Nanobody edits against a Spirochaetota anti-sigma factor antagonist

The nanobody covered a mostly helical surface of an anti-sigma factor antagonist from Spirochaetota, where nonpolar side chains lay among serines, threonines and lysines. All structures and outcomes here were computed, and no affinity measurement stands behind them.

Target sequence, possibly a single domain: MNTMYKGQKMKLVFEENCGVGCILLSGRIDASNYKEFETFYNNHFKINKRILIDLKDVSFMDSTGLGSLVSCLKYSKEHSGILKLSGVENKVKVVFSITKANKIFEIFQDKESGIDSFR

Starting nanobody sequence: QVQLVESGGGSVQAGGSLRLSCAASGQTSSLYIMGWFRQAPGKEREGVAALLLPFGVPYYADSVKGRFTVSLDNAKNTVYLQMNSLKPEDTALYYCAAEKRFFGLFNDESNADYWGQGTQVTVSA

Modelled complex:
């Protein structure tokens, strides 16, 4: 009998707010869906090079999911874009601290403060 | 494919310095981590130092922090390990390793996609 993890499936929403492209990521991000996330990021980066990813509703992130965020940051840096994060809490905060990812990204408490930082 | 070639190993007395080089060739543009592991006689291979190439973030084992410095020459696709204040316990075969994705840890050899053949460092009392 296969054991399946019951985490919420990944959901991605894009919205523009005050000249900032906001990606709302919820559910889980892992080896099974990181390419979908990277594709979503790259497609919306073509619309707006100033992107905030809000992670408040992320329920699960493994090392592959973290790697996808790092890949997006590299892509933005290479193409004169800006990527910032908000809502790094709970289990995601622990992963960020252990890997020093919190030293690589600009991270804000919530979506609103993240948006304000682009002014 | 990526090829890694180490150089700069040798023998020194305790307190001395050596600089290791790891030149990468081939499809190097997608590499995220380049760094070093070492294996002393009778011991398991352990992570020493690494560099997260796109962002210049260095990682060091506690045993070498403050004595070793990792750096990158982008023009040559070469990572250097400057080893100062060397101790006899630094004696080991030093291997360059590279990773195609960042997995959050530098000291897990199972994450390495490419390995060099190793360069010997010997530190005498």
């Amino acid at each position: 009998m296969n054991t399946m993890y019951k985490g919420q499936k990944m959901k991605l929403v894009f919205e523009e707010n005050c000249g900032v492209g906001c990606i709302l990521l919820s559910g889980r991000i892992d080896a099974s869906n990181y390419k979908e996330f990277e594709t979503f990021y790259n497609n919306h980066f073509k619309i707006n090079k100033r992107i905030l990813i809000d992670l408040k509703d992320v329920s699960f992130m493994d090392s592959t999911g973290l790697g996808s965020l790092v890949s997006c940051l590299k892509y933005s840096k290479e193409h004169s874009g800006i990527l910032k994060l908000s809502g790094v809490e709970n289990k995601v905060k622990v992963v960020f601290s252990i890997t020093k990812a919190n030293k690589i990204f600009e991270i804000f408490q919530d979506k609103e403060s993240g948006i304000d930082s682009f002014r | 494919q990526v090829q890694l070639v180490e150089s700069g190993g040798g023998s020194v007395q305790a307190g001395g310095s050596l600089r290791l080089s790891c030149a990468a060739s081939g499809q190097t543009s997608s590499l995220y981590i380049m760094g070093w592991f070492r294996q002393a006689p009778g011991k398991e291979r352990e992570g020493v130092a690494a560099l997260l190439l796109p962002f210049g973030v260095p990682y060091y084992a506690d045993s070498v922090k403050g004595r070793f410095t990792v750096s990158l020459d982008n023009a040559k696709n070469t990572v250097y390990l400057q080893m100062n204040s060397l101790k006899p316990e630094d004696t080991a075969l030093y291997y360059c390793a590279a990773e195609k994705r960042f997995f959050g840890l530098f000291n897990d050899e199972s994450n390495a996609d490419y390995w060099g053949q190793g360069t010997q460092v010997t530190v005498s009392a």

Numbering runs sequentially along each chain and follows no antibody scheme. Every edit was made in the binder and compared with the parent, the best design up to that point.

Trial 1. Phe55Leu replaced a CDR2 ring that lay against the target's Leu73, Lys74, Lys77 and Ile104. The predicted change in binding was a decrease. The variant had no reliable pose, but the shorter, branched leucine may have lacked the reach to span this patch.

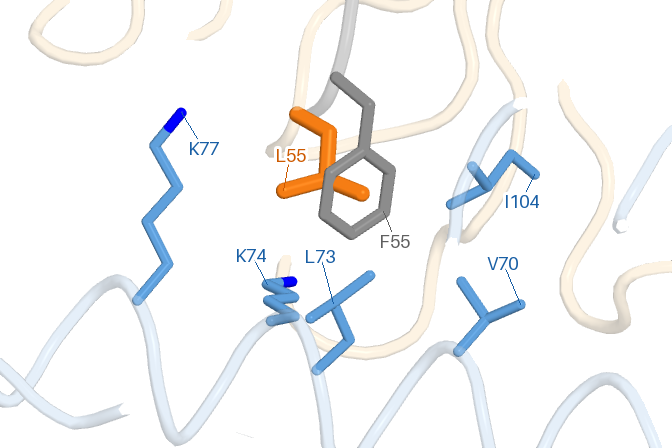
Phe55Leu near target Leu73, Lys74, Lys77 and Ile104, with the old side chain gray, the new one orange and target residues blue. Here and below, any dashes link polar atoms that lie close in one sampled model; some don't hold up in repeat predictions, and the text doesn't count them.

Trial 2. Tyr59Asp removed a CDR2 tyrosine that hydrogen-bonded to the backbone of target Thr99 and rested against Lys100. The substitution reduced predicted affinity. Its placement was uncertain. Aspartate could in principle pair with the lysine, but was probably too short to replace the tyrosine's contacts.

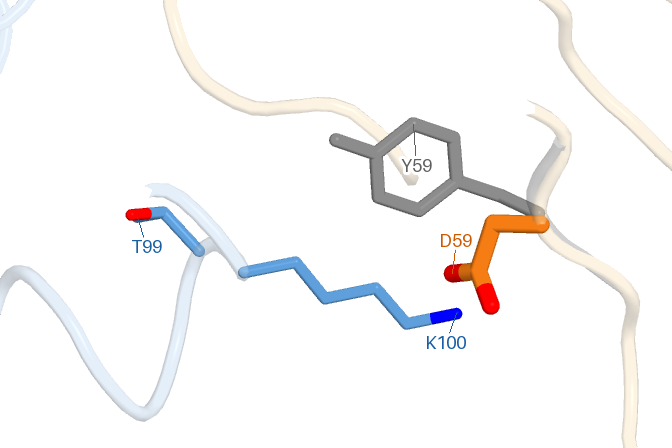
Tyr59Asp laid onto the parent's pose, with target Thr99 and Lys100.

Trial 3. Tyr32Arg/Pro54Asp altered CDR1 and CDR2. The tyrosine had touched target Val70 and Lys74 and hydrogen-bonded to Ser71, while the proline had met Lys74. The variant's modelled engagement with the target faded sharply. No trustworthy pose emerged. Charged groups may have suited this partly nonpolar surface poorly, though the two effects could not be separated.

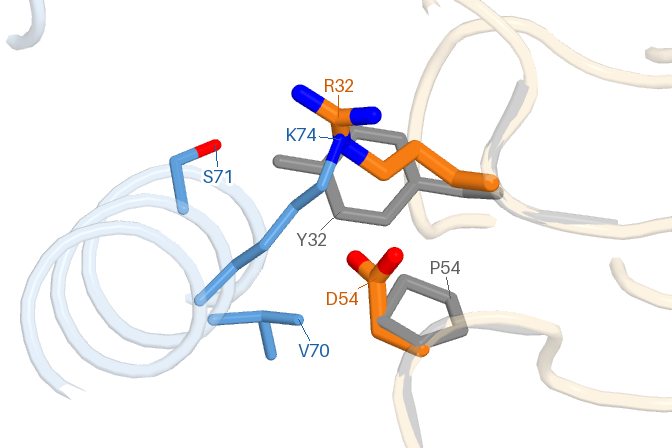
Tyr32Arg/Pro54Asp laid onto the parent's pose, with target Val70, Ser71 and Lys74.

Trial 4. Tyr32Gln/Pro58Tyr changed the same tyrosine and a CDR2 proline whose backbone hydrogen-bonded to target Lys100. Introducing the pair brought a decline in predicted binding. The complex could not be modelled with confidence. Glutamine offered hydrogen bonding without a ring's broad face, and losing the proline may have loosened CDR2.

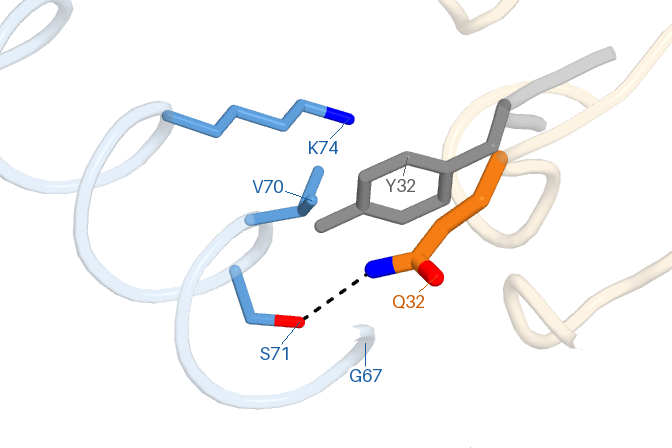
Tyr32Gln with target Gly67, Val70, Ser71 and Lys74.

Trial 5. Pro54Phe/Phe106Gln replaced the proline beside target Lys74 and a CDR3 phenylalanine with no stable target contact. The computed change in binding was a large increase, and this became the parent. Phe54 lay along target Lys74, Lys77 and Glu78, while Gln106 grazed Ile98 and Thr99. In CDR3, Phe102 gained target Leu66, Phe103 gained Ser63, and Leu105 formed a backbone-to-backbone hydrogen bond with Thr99. Binder Tyr59 lost Lys100. The new ring probably covered the lysines' carbon chains while CDR3 settled closer, but this trial could not divide the credit.

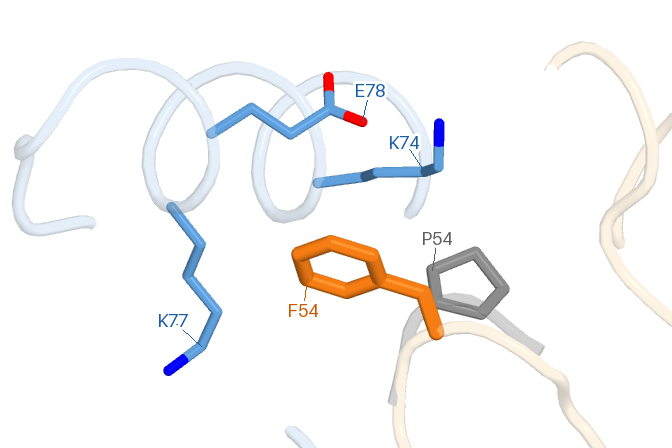
Pro54Phe with target Lys74, Lys77 and Glu78.

Trial 6. Phe102Leu/Leu105Tyr changed two CDR3 residues. The phenylalanine had covered target Leu66, Gly67, Val70 and Thr99, and the leucine had bonded to the Thr99 backbone and touched Lys100. The substitutions greatly reduced predicted affinity. No dependable pose was found. Either residue may have been the wrong shape for its site.

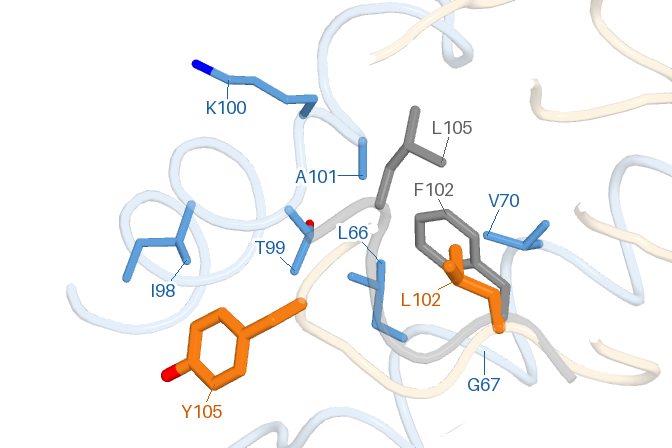
Phe102Leu/Leu105Tyr with target Leu66, Gly67, Val70, Thr99 and Lys100.

Trial 7. Gly104Leu added a side chain where CDR3 only brushed target Thr99. The variant's engagement was predicted to fade. Leu104 found no lasting contact, and neighbouring Leu105 lost both its backbone bond to target Thr99 and its contact with Lys100, although binder Tyr59 regained those partners. Glycine probably allowed a loop shape that held Leu105 in place.

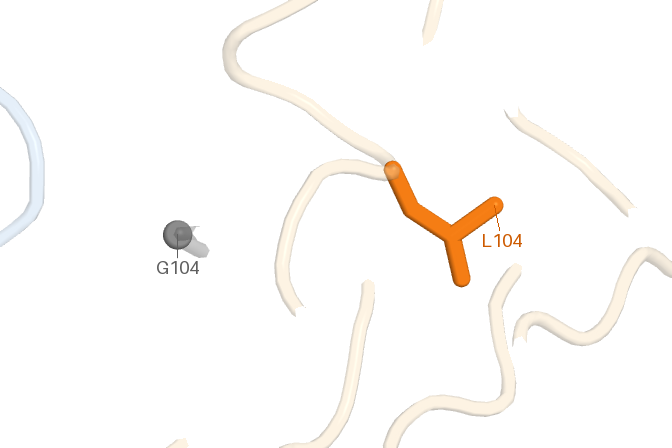
Gly104Leu, with the old binder laid onto the new pose and no target residue close enough to draw.

Trial 8. Phe103Arg replaced a CDR3 ring lying against target Ser63 and Thr64. Introducing it gave an improvement in predicted binding, and the edit was carried forward. Arg103 only skimmed target Ser63 and Thr99, but binder Arg101 gained a hydrogen bond to the Thr64 backbone. This hydroxyl-rich edge may have preferred a flexible polar neighbour, with the benefit arising indirectly.

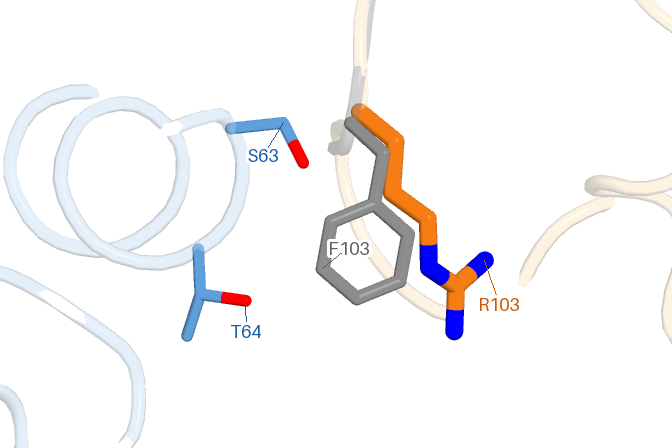
Phe103Arg with target Ser63 and Thr64.

Trial 9. Gln106Phe restored the original CDR3 ring in place of a glutamine that now rested against target Thr99. The predicted change in binding was a large decrease. Phe106 made no persistent contact, and renewed contact between binder Tyr59 and target Lys100 did not compensate. Glutamine evidently fitted this edge better, suggesting that it had contributed in trial 5.

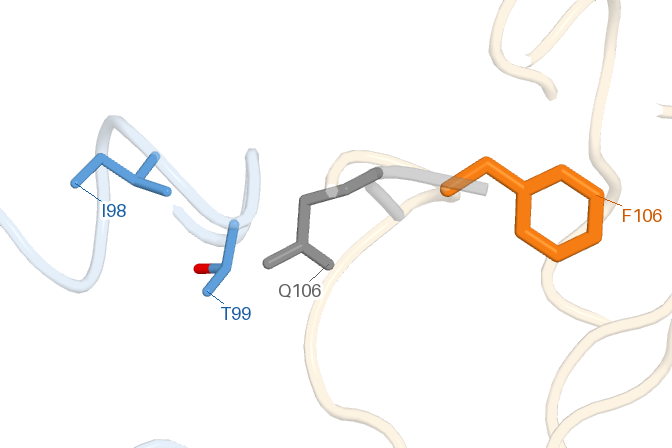
Gln106Phe with target Ile98 and Thr99.

Trial 10. Tyr32Leu changed the CDR1 residue that touched target Val70 and Lys74 and hydrogen-bonded to Ser71. The substitution greatly reduced computed affinity. Leu32 kept only Lys74, and binder Arg101 traded its bond to target Thr64 for a salt bridge with Glu38. Together with the arginine and glutamine variants, this suggested that the site needed both a ring and a polar tip.

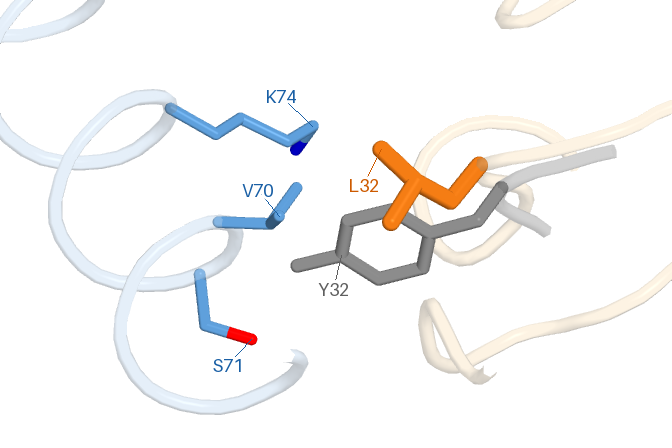
Tyr32Leu with target Val70, Ser71 and Lys74.

Trial 11. Phe55Met/Asn107Leu replaced the CDR2 ring then touching target Val70, Leu73, Lys74, Lys77 and Ile104, and a CDR3 asparagine without a regular partner. The variant's modelled engagement intensified, and it became the parent. Met55 retained Leu73, Lys77 and Ile104, while Leu107 stayed uninvolved. Binder Phe54 gained target Val70 and Leu73 and gave up Glu78, Tyr32 lay closer against Ser71, and Phe102 lost Thr99. Methionine, longer and more pliable than the leucine of trial 1, may have kept its reach while making room for Phe54. An indirect effect of Leu107 remained possible.

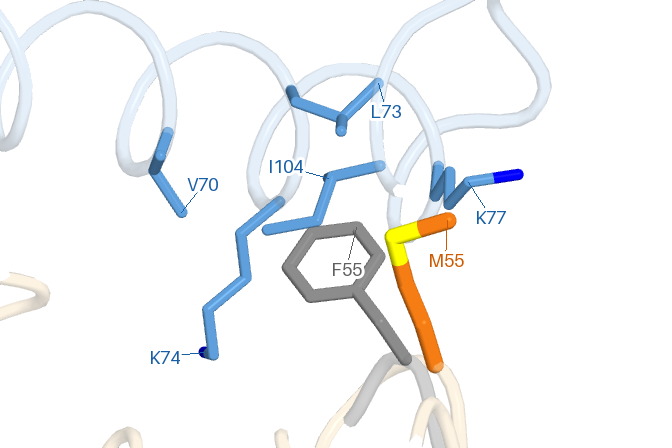
Phe55Met with target Val70, Leu73, Lys74, Lys77 and Ile104.

Trial 12. Phe54Val/Arg103Phe replaced the ring spanning target Val70, Leu73, Lys74 and Lys77, and the arginine that lightly touched Thr99. Introducing both brought a steep decline in predicted binding. Val54 reached only the lysines, and Phe103 grazed Ser63 and Thr99. Binder Met55 lost target Ile104, while the backbone of binder Ser29 gained a hydrogen bond to Lys74. Valine was probably too small, though undoing the edit from trial 8 may also have cost something.

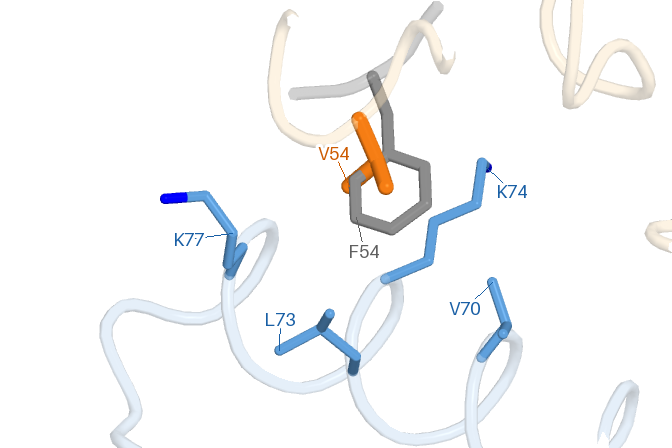
Phe54Val with target Val70, Leu73, Lys74 and Lys77.

Trial 13. Asp108Leu changed a CDR3 residue that had no consistent target contact. The predicted change in binding was essentially none, and the parent was kept. Leu108 likewise found no partner, so charge at this position appeared to matter little.

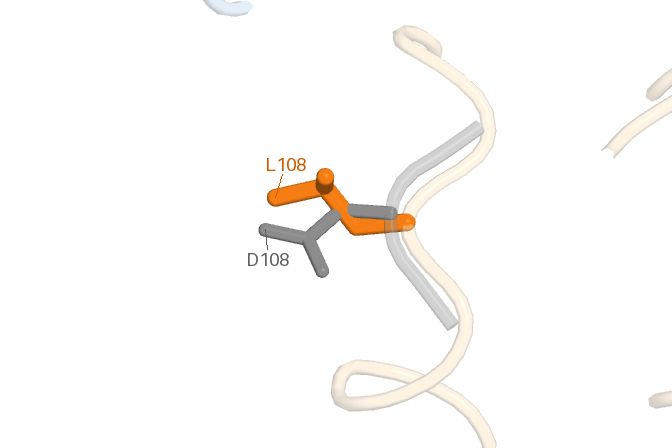
Asp108Leu, with no target residue close enough to draw.

Trial 14. Leu105Ile altered the CDR3 residue that bonded to the backbone of target Thr99 and touched Lys100 and Ile104. The substitution reduced predicted affinity. Ile105 kept the bond and Lys100 but lost Ile104. Branching nearer the backbone probably left it short of that nonpolar contact.

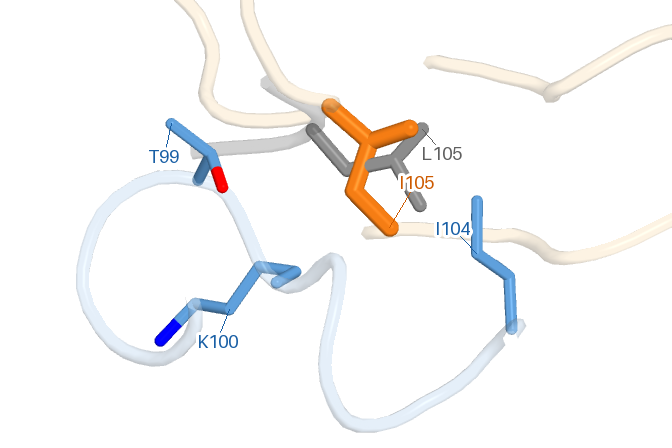
Leu105Ile with target Thr99, Lys100 and Ile104.

Trial 15. Met55Phe/Phe102Trp enlarged the methionine against target Leu73, Lys77 and Ile104, and the phenylalanine against Leu66, Val70 and Ile104. The variant's computed engagement faded markedly. Phe55 added target Val70 and Lys74, while Trp102 added Gly67, Thr99 and Ala101 but lost Ile104. Binder Phe54 left Val70 and Leu73 for Glu78, reversing its shift in trial 11. The larger rings may have crowded the shared patch, although neither edit was isolated here.

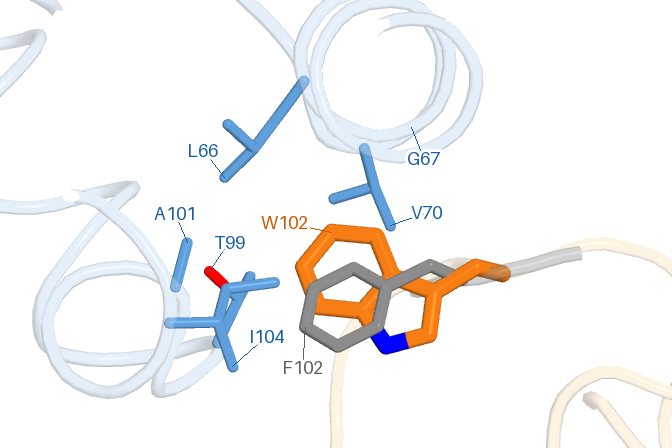
Phe102Trp with target Leu66, Gly67, Val70, Thr99, Ala101 and Ile104.

The best design overall came from trial 11 and carried Pro54Phe/Phe55Met/Phe103Arg/Phe106Gln/Asn107Leu. It had a confidently modelled interface and was predicted to bind far better than the starting nanobody.

Final sequence: QVQLVESGGGSVQAGGSLRLSCAASGQTSSLYIMGWFRQAPGKEREGVAALLLFMGVPYYADSVKGRFTVSLDNAKNTVYLQMNSLKPEDTALYYCAAEKRFRGLQLDESNADYWGQGTQVTVSA

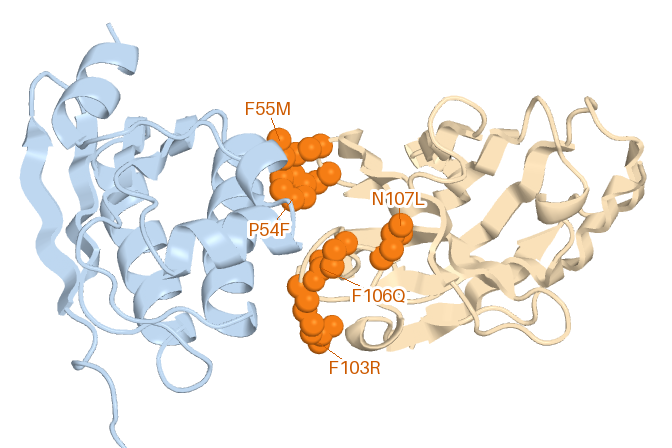
The final complex, with the target pale blue, the binder pale orange and side chains that differ from the start as orange spheres.

The predictions favored a binder that covered the target's Leu66, Val70, Leu73 and Ile104, and the flanks of Lys74 and Lys77, with well-fitted nonpolar side chains. The preferred set was phenylalanine at binder positions 54 and 102, flexible methionine at 55 and leucine at 105, with Leu52 also touching target Ile104. Binder Tyr32 supplied a ring for Val70 and a hydrogen bond for Ser71, and Tyr59 lay against target Lys100.

Along the polar edge, the predictions favored arginine at binder position 103, glutamine at 106 and glycine at 104. These accompanied hydrogen bonds from binder Arg101 and Leu105 to the backbone of target Thr64 and Thr99, respectively. They disfavored replacing either interface tyrosine, restoring phenylalanine at 103 or 106, and using isoleucine at 105. Variants that shrank Phe54 or resized Phe102 also fared poorly, though always alongside another edit, and extra bulk did not help simply by touching more of the target.